# A nanobody against a STAS domain-containing protein

The target was a STAS domain-containing protein.

Target sequence: MVQYLNQQLVVSGKIDFENAEQQYQAGLAIIKKQQSFPLVVDLTELEHGSTLALAVLVQWLRETPKNTGLHFKNVPEKMLKIIQACHLQDDLQMI

Starting nanobody, numbered sequentially along the chain: EVQLVESGGGVVQPGGSLRLSCVASRINFGSEITAWYRQTPGNQRDWLATILFFGITLYADSVKGRFTVSRDNAKNTVYLQMNSLRPEDTALYYCRDIEYDYWGQGTLVTVSS

Predicted structure:
């Protein structure tokens, strides 16, 4: 589930093949409403830091200003390892 | 068990092109992250490119604009198209499945006149 709470984009539950497009569009709608960046993306409640979930995050990132668009908070440990292996650590601003 | 096999390497003149292939057995590339690396003797493997879900592609600065990674799910194959090749591109090229950390055996590319 993707929500706008406390001026942050909050991601909860899991992203899978059945819901990925819906979750992407929901987050994109929130991003497109932003008048200033960066927007914090809170991943605390994201279940299963999957490669599919990572692809959704990267698609959102590509819709925002480079380096100042999205900042990612509480990236799951498993997803962090995938980010490092994909050499995305310079593209994804993690706080 | 996953097996990755690279092919398409060979000898080419500077300025030439090659297309490398990475074929996987026992997995579906459409659900996996695949990356290309290269290695010269005495050096670490250098990352070149990655292809994610939804056809998202990423490139190292050294190859951006010259190399293109793509995927054909019907053939369970990931490609690396290499254009405008230079002598410094001479290396052993590997594909890697990121999630399971499997590597192929490599395919040799030699760029010389």
């Amino acid at each position: 589930m993707v929500q706008y709470l406390n001026q942050q984009l909050v991601v909860s539950g899991k992203i899978d093949f059945e819901n990925a497009e819906q979750q992407y569009q929901a987050g994109l709608a929130i991003i497109k409403k932003q008048q200033s960046f960066p927007l914090v993306v809170d991943l605390t409640e994201l279940e299963h830091g999957s490669t599919l979930a990572l692809a959704v995050l990267v698609q959102w990132l590509r819709e925002t200003p480079k380096n100042t668009g999205l900042h990612f908070k509480n990236v799951p440990e498993k997803m962090l390892k995938i980010i490092q292996a994909c050499h995305l650590q310079d593209d994804l601003q993690m706080i | 068990e996953v097996q990755l096999v690279e092919s398409g390497g060979g000898v080419v003149q500077p300025g030439g092109s090659l297309r490398l292939s990475c074929v996987a057995s026992r997995i579906n590339f459409g659900s996996e992250i695949t990356a290309w690396y290269r290695q010269t003797p005495g050096n670490q493997r250098d990352w070149l490119a990655t292809i994610l879900f939804f056809g998202i592609t990423l490139y190292a600065d050294s190859v951006k604009g010259r190399f293109t990674v793509s995927r054909d799910n019907a053939k369970n194959t990931v490609y690396l198209q290499m254009n405008s090749l230079r002598p410094e591109d001479t290396a052993l090229y590997y594909c890697r499945d990121i999630e399971y950390d499997y590597w192929g055996q490599g395919t040799l590319v030699t760029v010389s006149s």

All structures here were computed, so every effect on binding is a prediction rather than a measurement.

## The CDR loops and the target's helical face

The first mutant was L52I/I56N/I98R. In the binder's CDR2, L52 grazed target V58, and I56 lay against A55, V58 and Q59; in CDR3, I98 met target A85 and C86. Per the model, this trio probably impaired recognition severely, so we kept the starting design. No reliable pose emerged. Putting polar groups on largely nonpolar patches may have hurt, but no single change could be blamed.

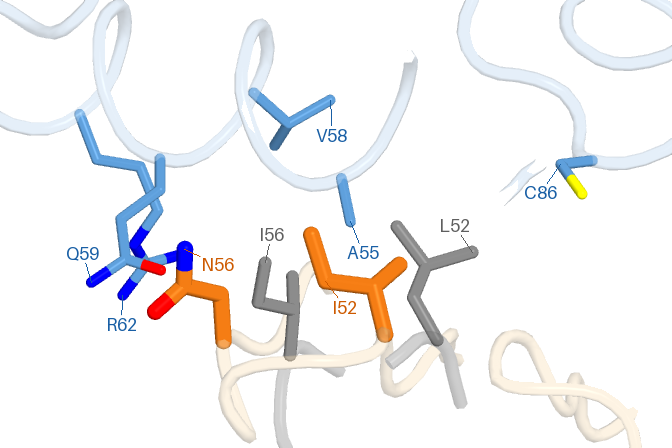
Binder changes I56N and L52I near target A55, V58 and Q59, with old side chains gray, new ones orange and target residues blue. Only one of the repeated predictions is pictured each time, with dashes for its possible hydrogen bonds; the text counts only contacts that most of the models share.

Next came G30A/F53Y/L58T. Binder G30 had no steady partner, F53 touched target F17, T51, L52 and A55, and L58 touched L88. Relative to the start, the mutant strengthened the predicted association and became the working design. A30 still had no partner, Y53 kept its neighbors except T51, and T58 stayed against L88. These contacts did not explain the gain.

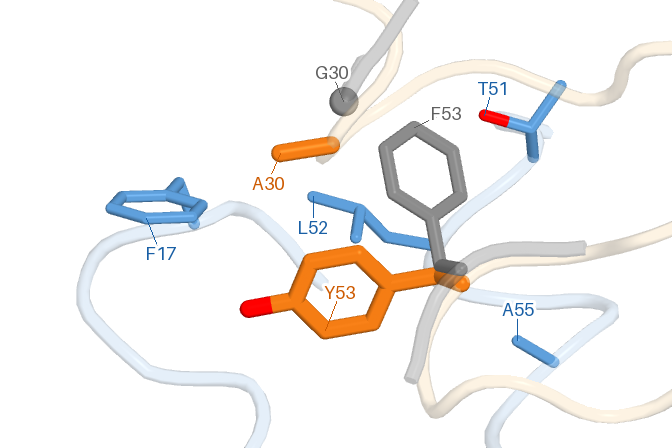
F53Y and G30A, with target F17, T51, L52 and A55.

Binder I33, in CDR1, rested against target T51 and C86. When I33A was introduced, predicted binding improved greatly, and we carried it forward. Alanine touched only T51, but binder E99 gained a hydrogen bond to the T51 backbone and F54 reached target Y24, while binder T57 lost its bond to R62. Removing bulk probably let the loops settle better.

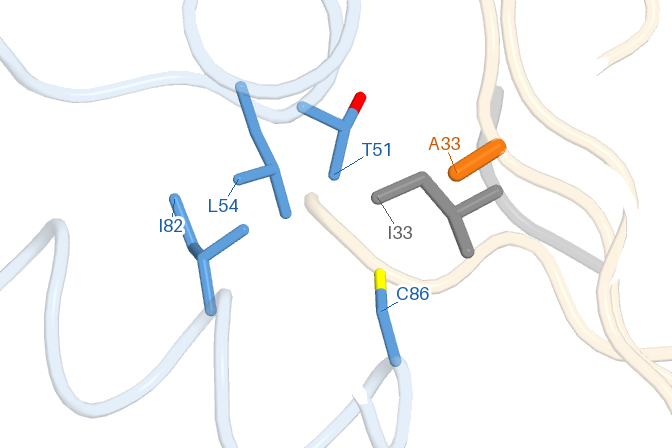
I33A beside target T51 and C86.

In S31Y/Y53L/Y100D, the original S31 and Y53 both met target F17, Y53 also met target L52, and Y100 had no lasting contact. Here was the takeaway: modeled binding deteriorated sharply, and the mutant was dropped. Y31 and L53 retained those partners, L53 added T51, and D100 remained unengaged. However, binder F54 lost Y24, and E99 lost a salt bridge to target K78. The cost may have been indirect.

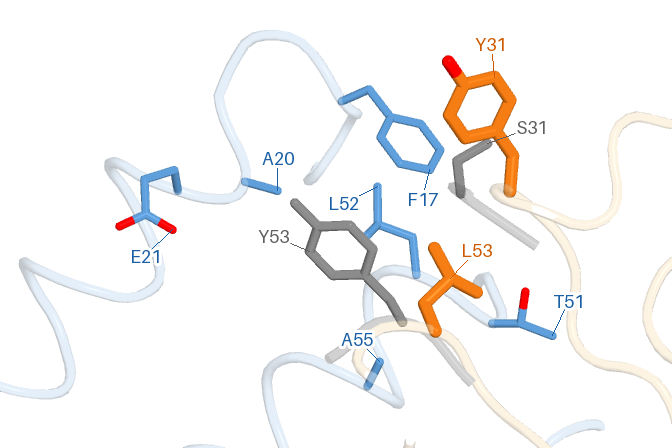
Y53L and S31Y near target F17, T51 and L52.

## CDR2 and the neighboring CDR3 patch

Binder F54 spread across target Y24, A55, V56 and Q59. With F54I, the predicted hold loosened greatly, so phenylalanine stayed. Isoleucine reached only Q59, suggesting that a short, branched chain could not span the surface covered by a flat ring.

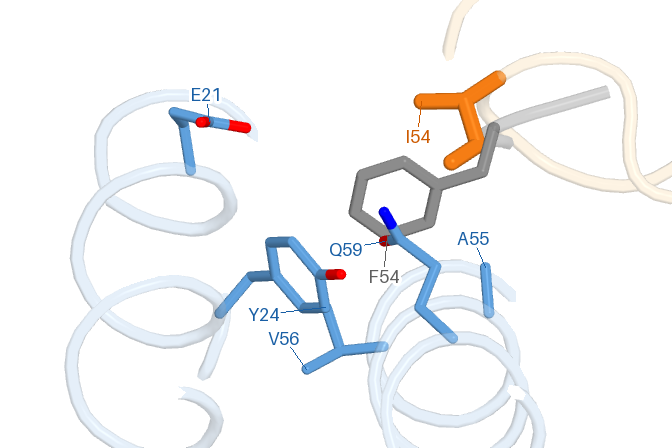
F54I among target Y24, A55, V56 and Q59.

Then came L52F/T58K/I98Q. Binder L52 now sat against target L54, A55 and L88, T58 against L88, and I98 against T51, A85 and C86. Per the model, the combination probably impaired recognition, and we set it aside. K58 added a hydrogen bond to the H87 backbone and a salt bridge to target D91. But F52 traded L54 and A55 for C86, and Q98 kept only C86. The new polar links apparently could not repay the lost packing.

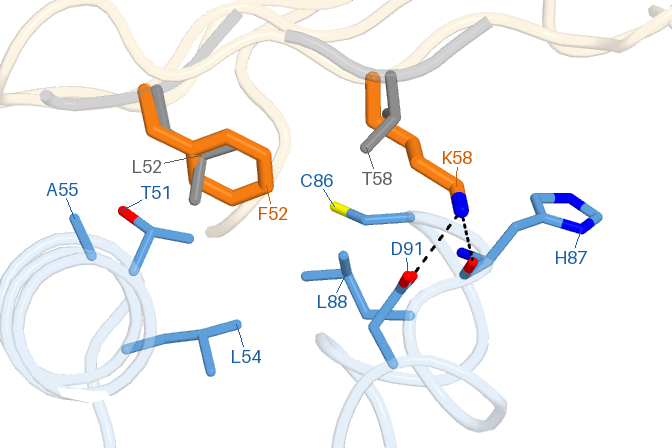
L52F and T58K near target L54, A55, H87, L88 and D91.

L52V shortened the binder leucine that touched target L54, A55 and L88. Relative to the working design, it weakened the computed association and was not kept. Valine retained only A55; being a carbon shorter, it probably could not reach across this hydrophobic patch.

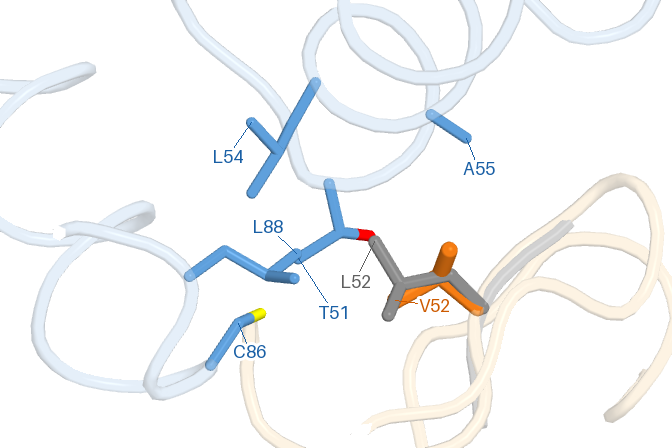
L52V with target L54, A55 and L88.

F54L returned to the binder ring lying over target Y24, A55, V56 and Q59. When it was introduced, predicted binding weakened, though less than with isoleucine, and F54 remained. Leucine likewise touched only Q59. Hydrophobicity alone seemed insufficient without the ring's breadth.

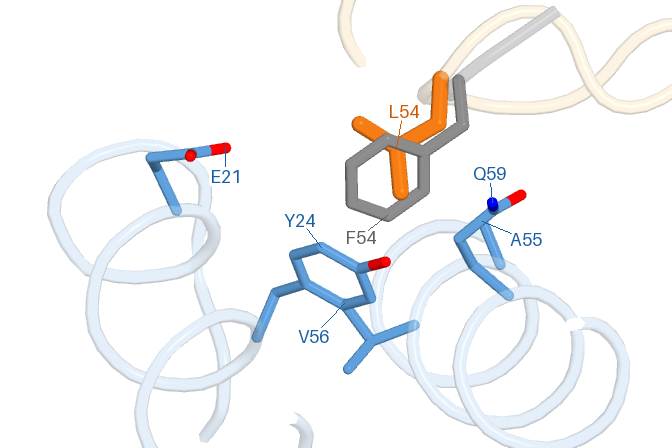
F54L facing target Y24, A55, V56 and Q59.

I98Y replaced the CDR3 isoleucine nestled against target T51, A85 and C86. The takeaway here was that predicted binding deteriorated greatly, so I98 stayed. Tyrosine kept A85 and C86 and hydrogen-bonded to the A85 backbone, but it lost T51, and binder L52 lost target L54. The larger side chain may have disturbed how the loops were seated.

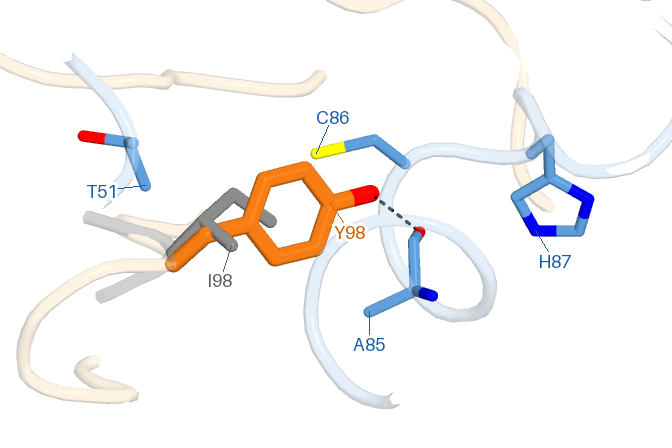
I98Y beside target T51, A85 and C86.

Y53N/I56V/T58A shrank several CDR2 side chains. Y53 had touched target F17 and L52, I56 had touched A55, V58 and R62, and T58 had touched L88. With these changes, the modeled hold loosened, and we kept the working design. N53 lost F17, V56 of the binder lost R62, and A58 hardly reached L88. Binder F54 also shifted from target Y24 and V56 toward A20 and L52. Thinner packing overall was a plausible cause.

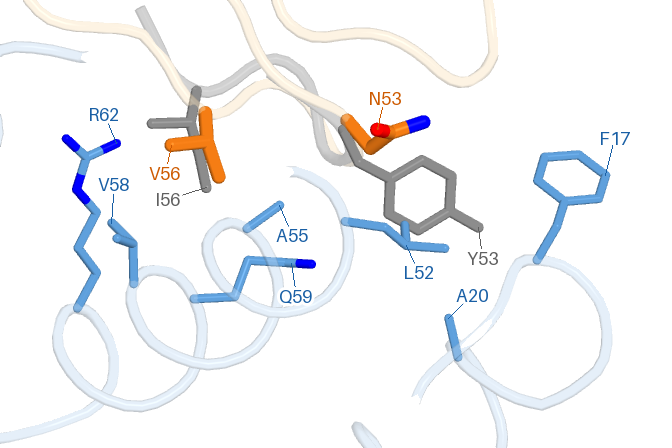
I56V and Y53N near target F17, L52, A55, V58 and R62.

In N28D/F54I, binder N28 had only brushed target F17, while F54 covered Y24, A55, V56 and Q59. Per the model, the pair probably impaired recognition severely, and it was discarded. The pose shifted, D28 found no steady partner, and I54 again held only Q59. Since F54I alone had been very costly, losing the ring could have been enough.

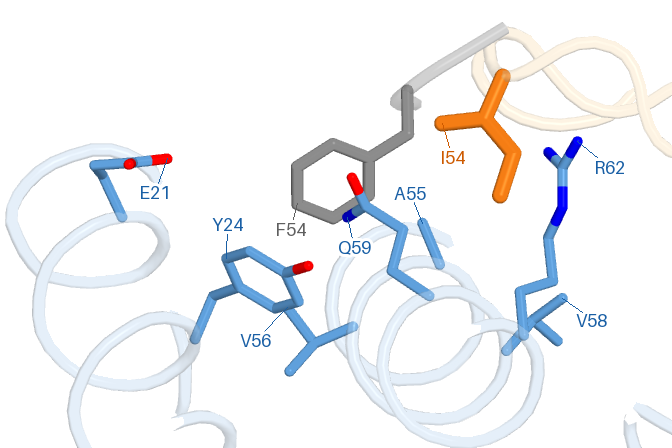
F54I with target Y24, A55, V56 and Q59.

## Around target T51

S31Y/E99Q changed CDR1 and CDR3 together. Binder S31 touched target F17; E99 touched S50, hydrogen-bonded to the backbone and side chain of T51, and paired with K78. Relative to the working design, the mutant strengthened the predicted association and took its place. Y31 stayed against F17, which binder Y53 now left. Q99 preserved the S50 and T51 interactions without the salt bridge. A neutral amide may have been easier to bury, or tyrosine may have covered F17 better; neither change was tested alone.

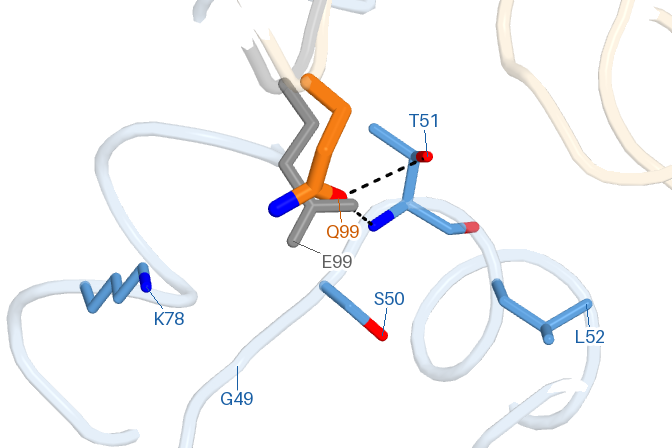
E99Q near target S50, T51 and K78.

A33I restored the original residue where the binder's alanine touched target T51. When it was introduced, computed binding weakened greatly, so alanine stayed. Isoleucine regained C86, but binder F54 lost Y24, I56 lost R62, and I98 lost T51. This mirrored the earlier result: bulk here seemed to displace other parts of the binder.

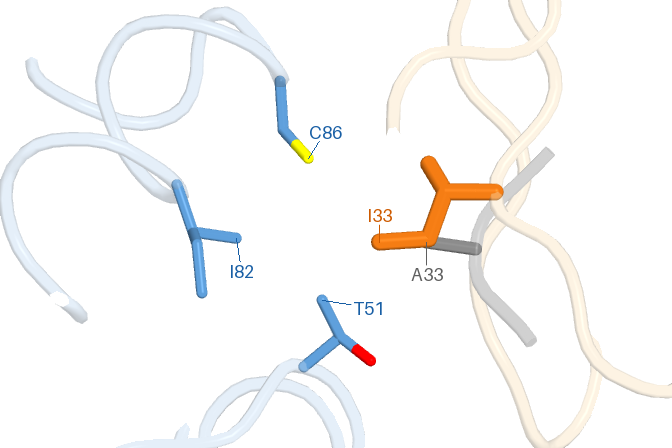
A33I beside target T51 and C86.

In T57P/Q99L, binder T57 had just skimmed target R62, while Q99 met S50 and hydrogen-bonded to T51. The takeaway was a steep deterioration in predicted binding, and neither change was kept. P57 had no steady contact, L99 touched I82 instead, and binder L52 lost target L54 and L88. Leucine's side chain cannot form hydrogen bonds, a likely cost, though proline may also have distorted CDR2.

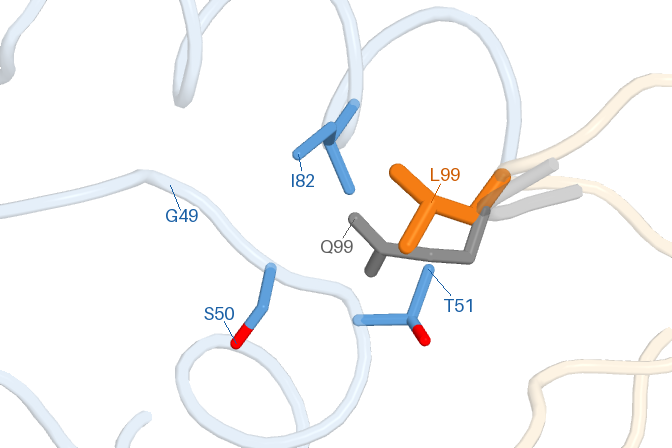
Q99L with target S50, T51 and I82.

A33Q put a polar chain where the binder's alanine met target T51. With it, the predicted hold loosened greatly, and A33 remained. Glutamine hydrogen-bonded to the backbone and side chain of T51, yet binder L52 lost target L54 and I56 lost A55. As with isoleucine, size probably mattered more than the added contacts.

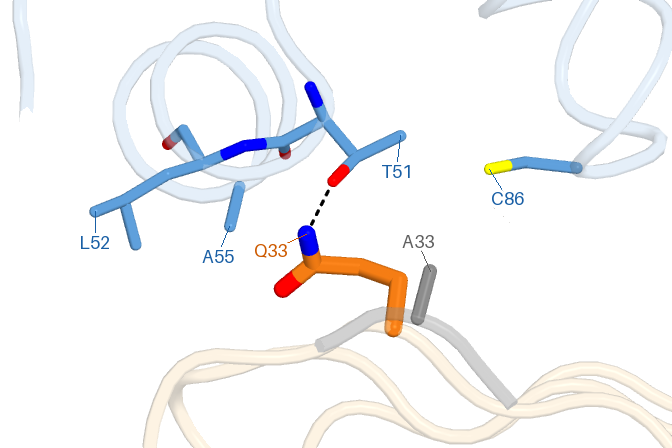
A33Q near target T51, A55 and C86.

## The patch around target A55, C86 and L88

Y31F/A33T/L52G altered binder residues touching, respectively, target F17, T51, and the L54, A55 and L88 patch. Per the model, it probably impaired recognition severely, and we dropped it. There was no trustworthy pose to inspect. Enlarging position 33 and shortening position 52 had each hurt before, so both were plausible contributors.

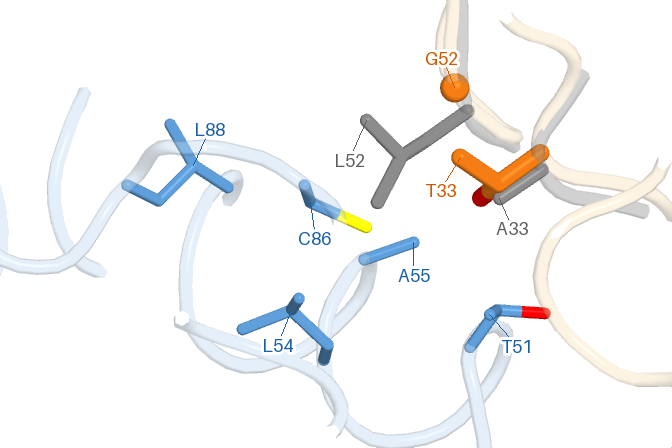
L52G and A33T near target T51, L54, A55 and L88.

In Y31F/I56K/I98M, binder Y31 had met target F17, I56 had met A55, V58, Q59 and R62, and I98 had met T51, A85 and C86. Relative to the working design, the mutant greatly weakened the modeled association and was set aside. F31 kept F17, M98 lost T51, and K56 retained only R62, bringing positive charges together. Repulsion and lost packing probably both contributed.

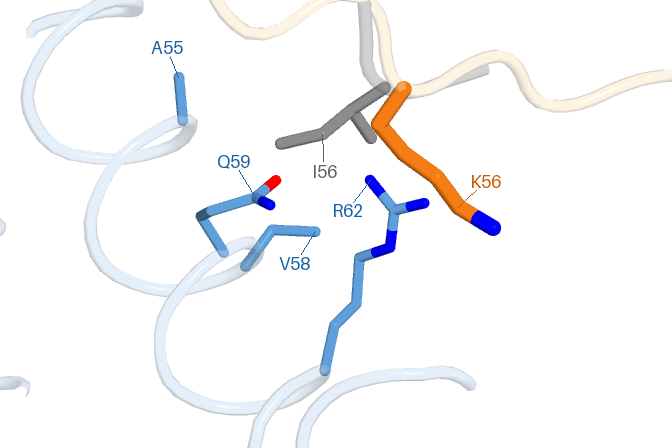
I56K with target A55, V58, Q59 and R62.

T50F/F54N changed binder T50, which touched target C86, and the ring over Y24, A55, V56 and Q59. When the pair was introduced, predicted binding weakened greatly, and the working design stood. F50 added L88, and N54 hydrogen-bonded to Q59 and the A55 backbone, but binder L52 lost target L54 and L88. The bonds apparently could not replace the ring, and F50 may have crowded its neighbor.

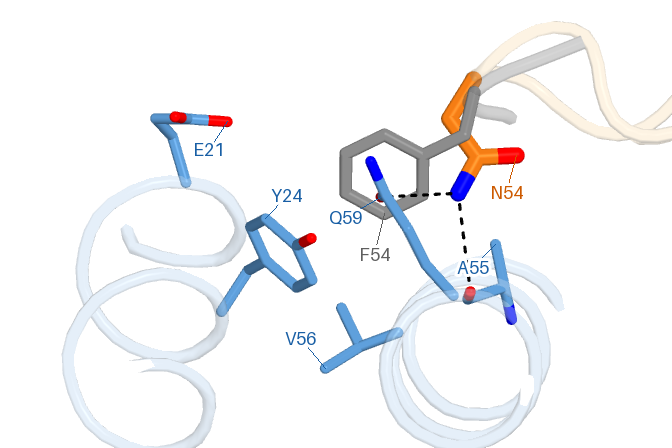
F54N facing target Y24, A55, V56 and Q59.

T50H changed only the binder threonine against target C86. Here was the takeaway: computed binding deteriorated, and threonine stayed. Histidine kept C86 and hydrogen-bonded to its backbone, but binder L52 lost target L54 and L88, and T58 also lost L88. As with F50, a ring here seemed to disrupt nearby packing.

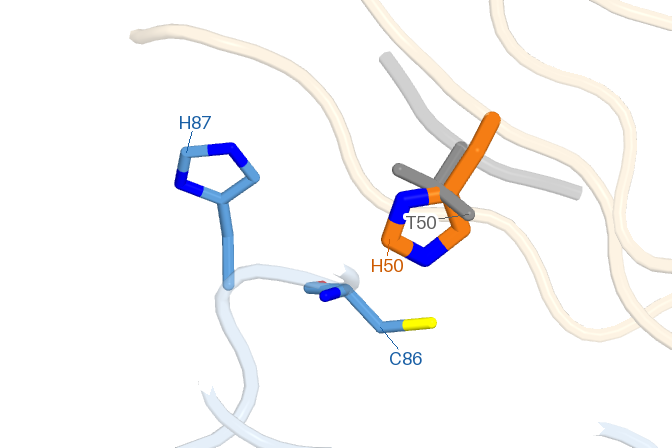
T50H beside target C86 and H87.

## What this target wants

The best design carried G30A/S31Y/I33A/F53Y/L58T/E99Q. It was predicted to bind far better than the start, with a confidently modeled interface.

Final sequence: EVQLVESGGGVVQPGGSLRLSCVASRINFAYEATAWYRQTPGNQRDWLATILYFGITTYADSVKGRFTVSRDNAKNTVYLQMNSLRPEDTALYYCRDIQYDYWGQGTLVTVSS

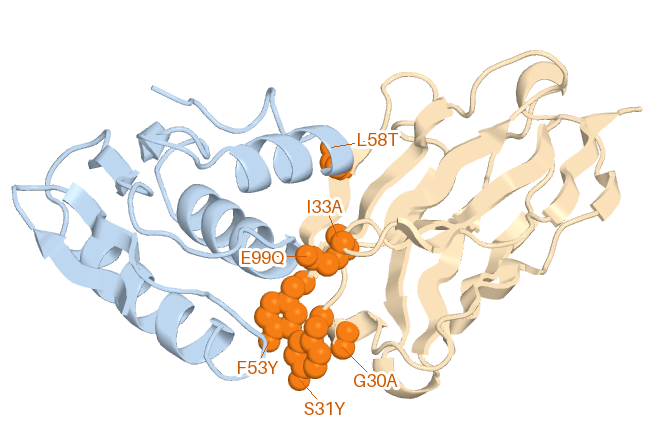
The final complex, with the target pale blue, the binder pale orange and side chains that differ from the start as orange spheres.

The predictions favored a closely fitted, largely hydrophobic surface. On the binder, that meant phenylalanine at 54 over target Y24, A55, V56 and Q59, leucine at 52 against L54, A55 and L88, and isoleucine at 98 against T51, A85 and C86. They also favored small side chains, alanine at 33 beside target T51 and threonine at 50 beside C86.

Other preferences rested on combined changes and were less certain: isoleucine at binder position 56, a hydrogen-bonding glutamine at 99 for target T51, and tyrosine at 31 against F17. Binder Y53 on target L52, T58 on L88 and the unvaried W47 on H87 completed the interface.

The predictions argued against bulk at binder positions 33, 50 and 98, against shortening L52 or removing the F54 ring, and tentatively against positive charge beside target R62. A new hydrogen bond or salt bridge was generally a poor trade when it cost the surrounding packing.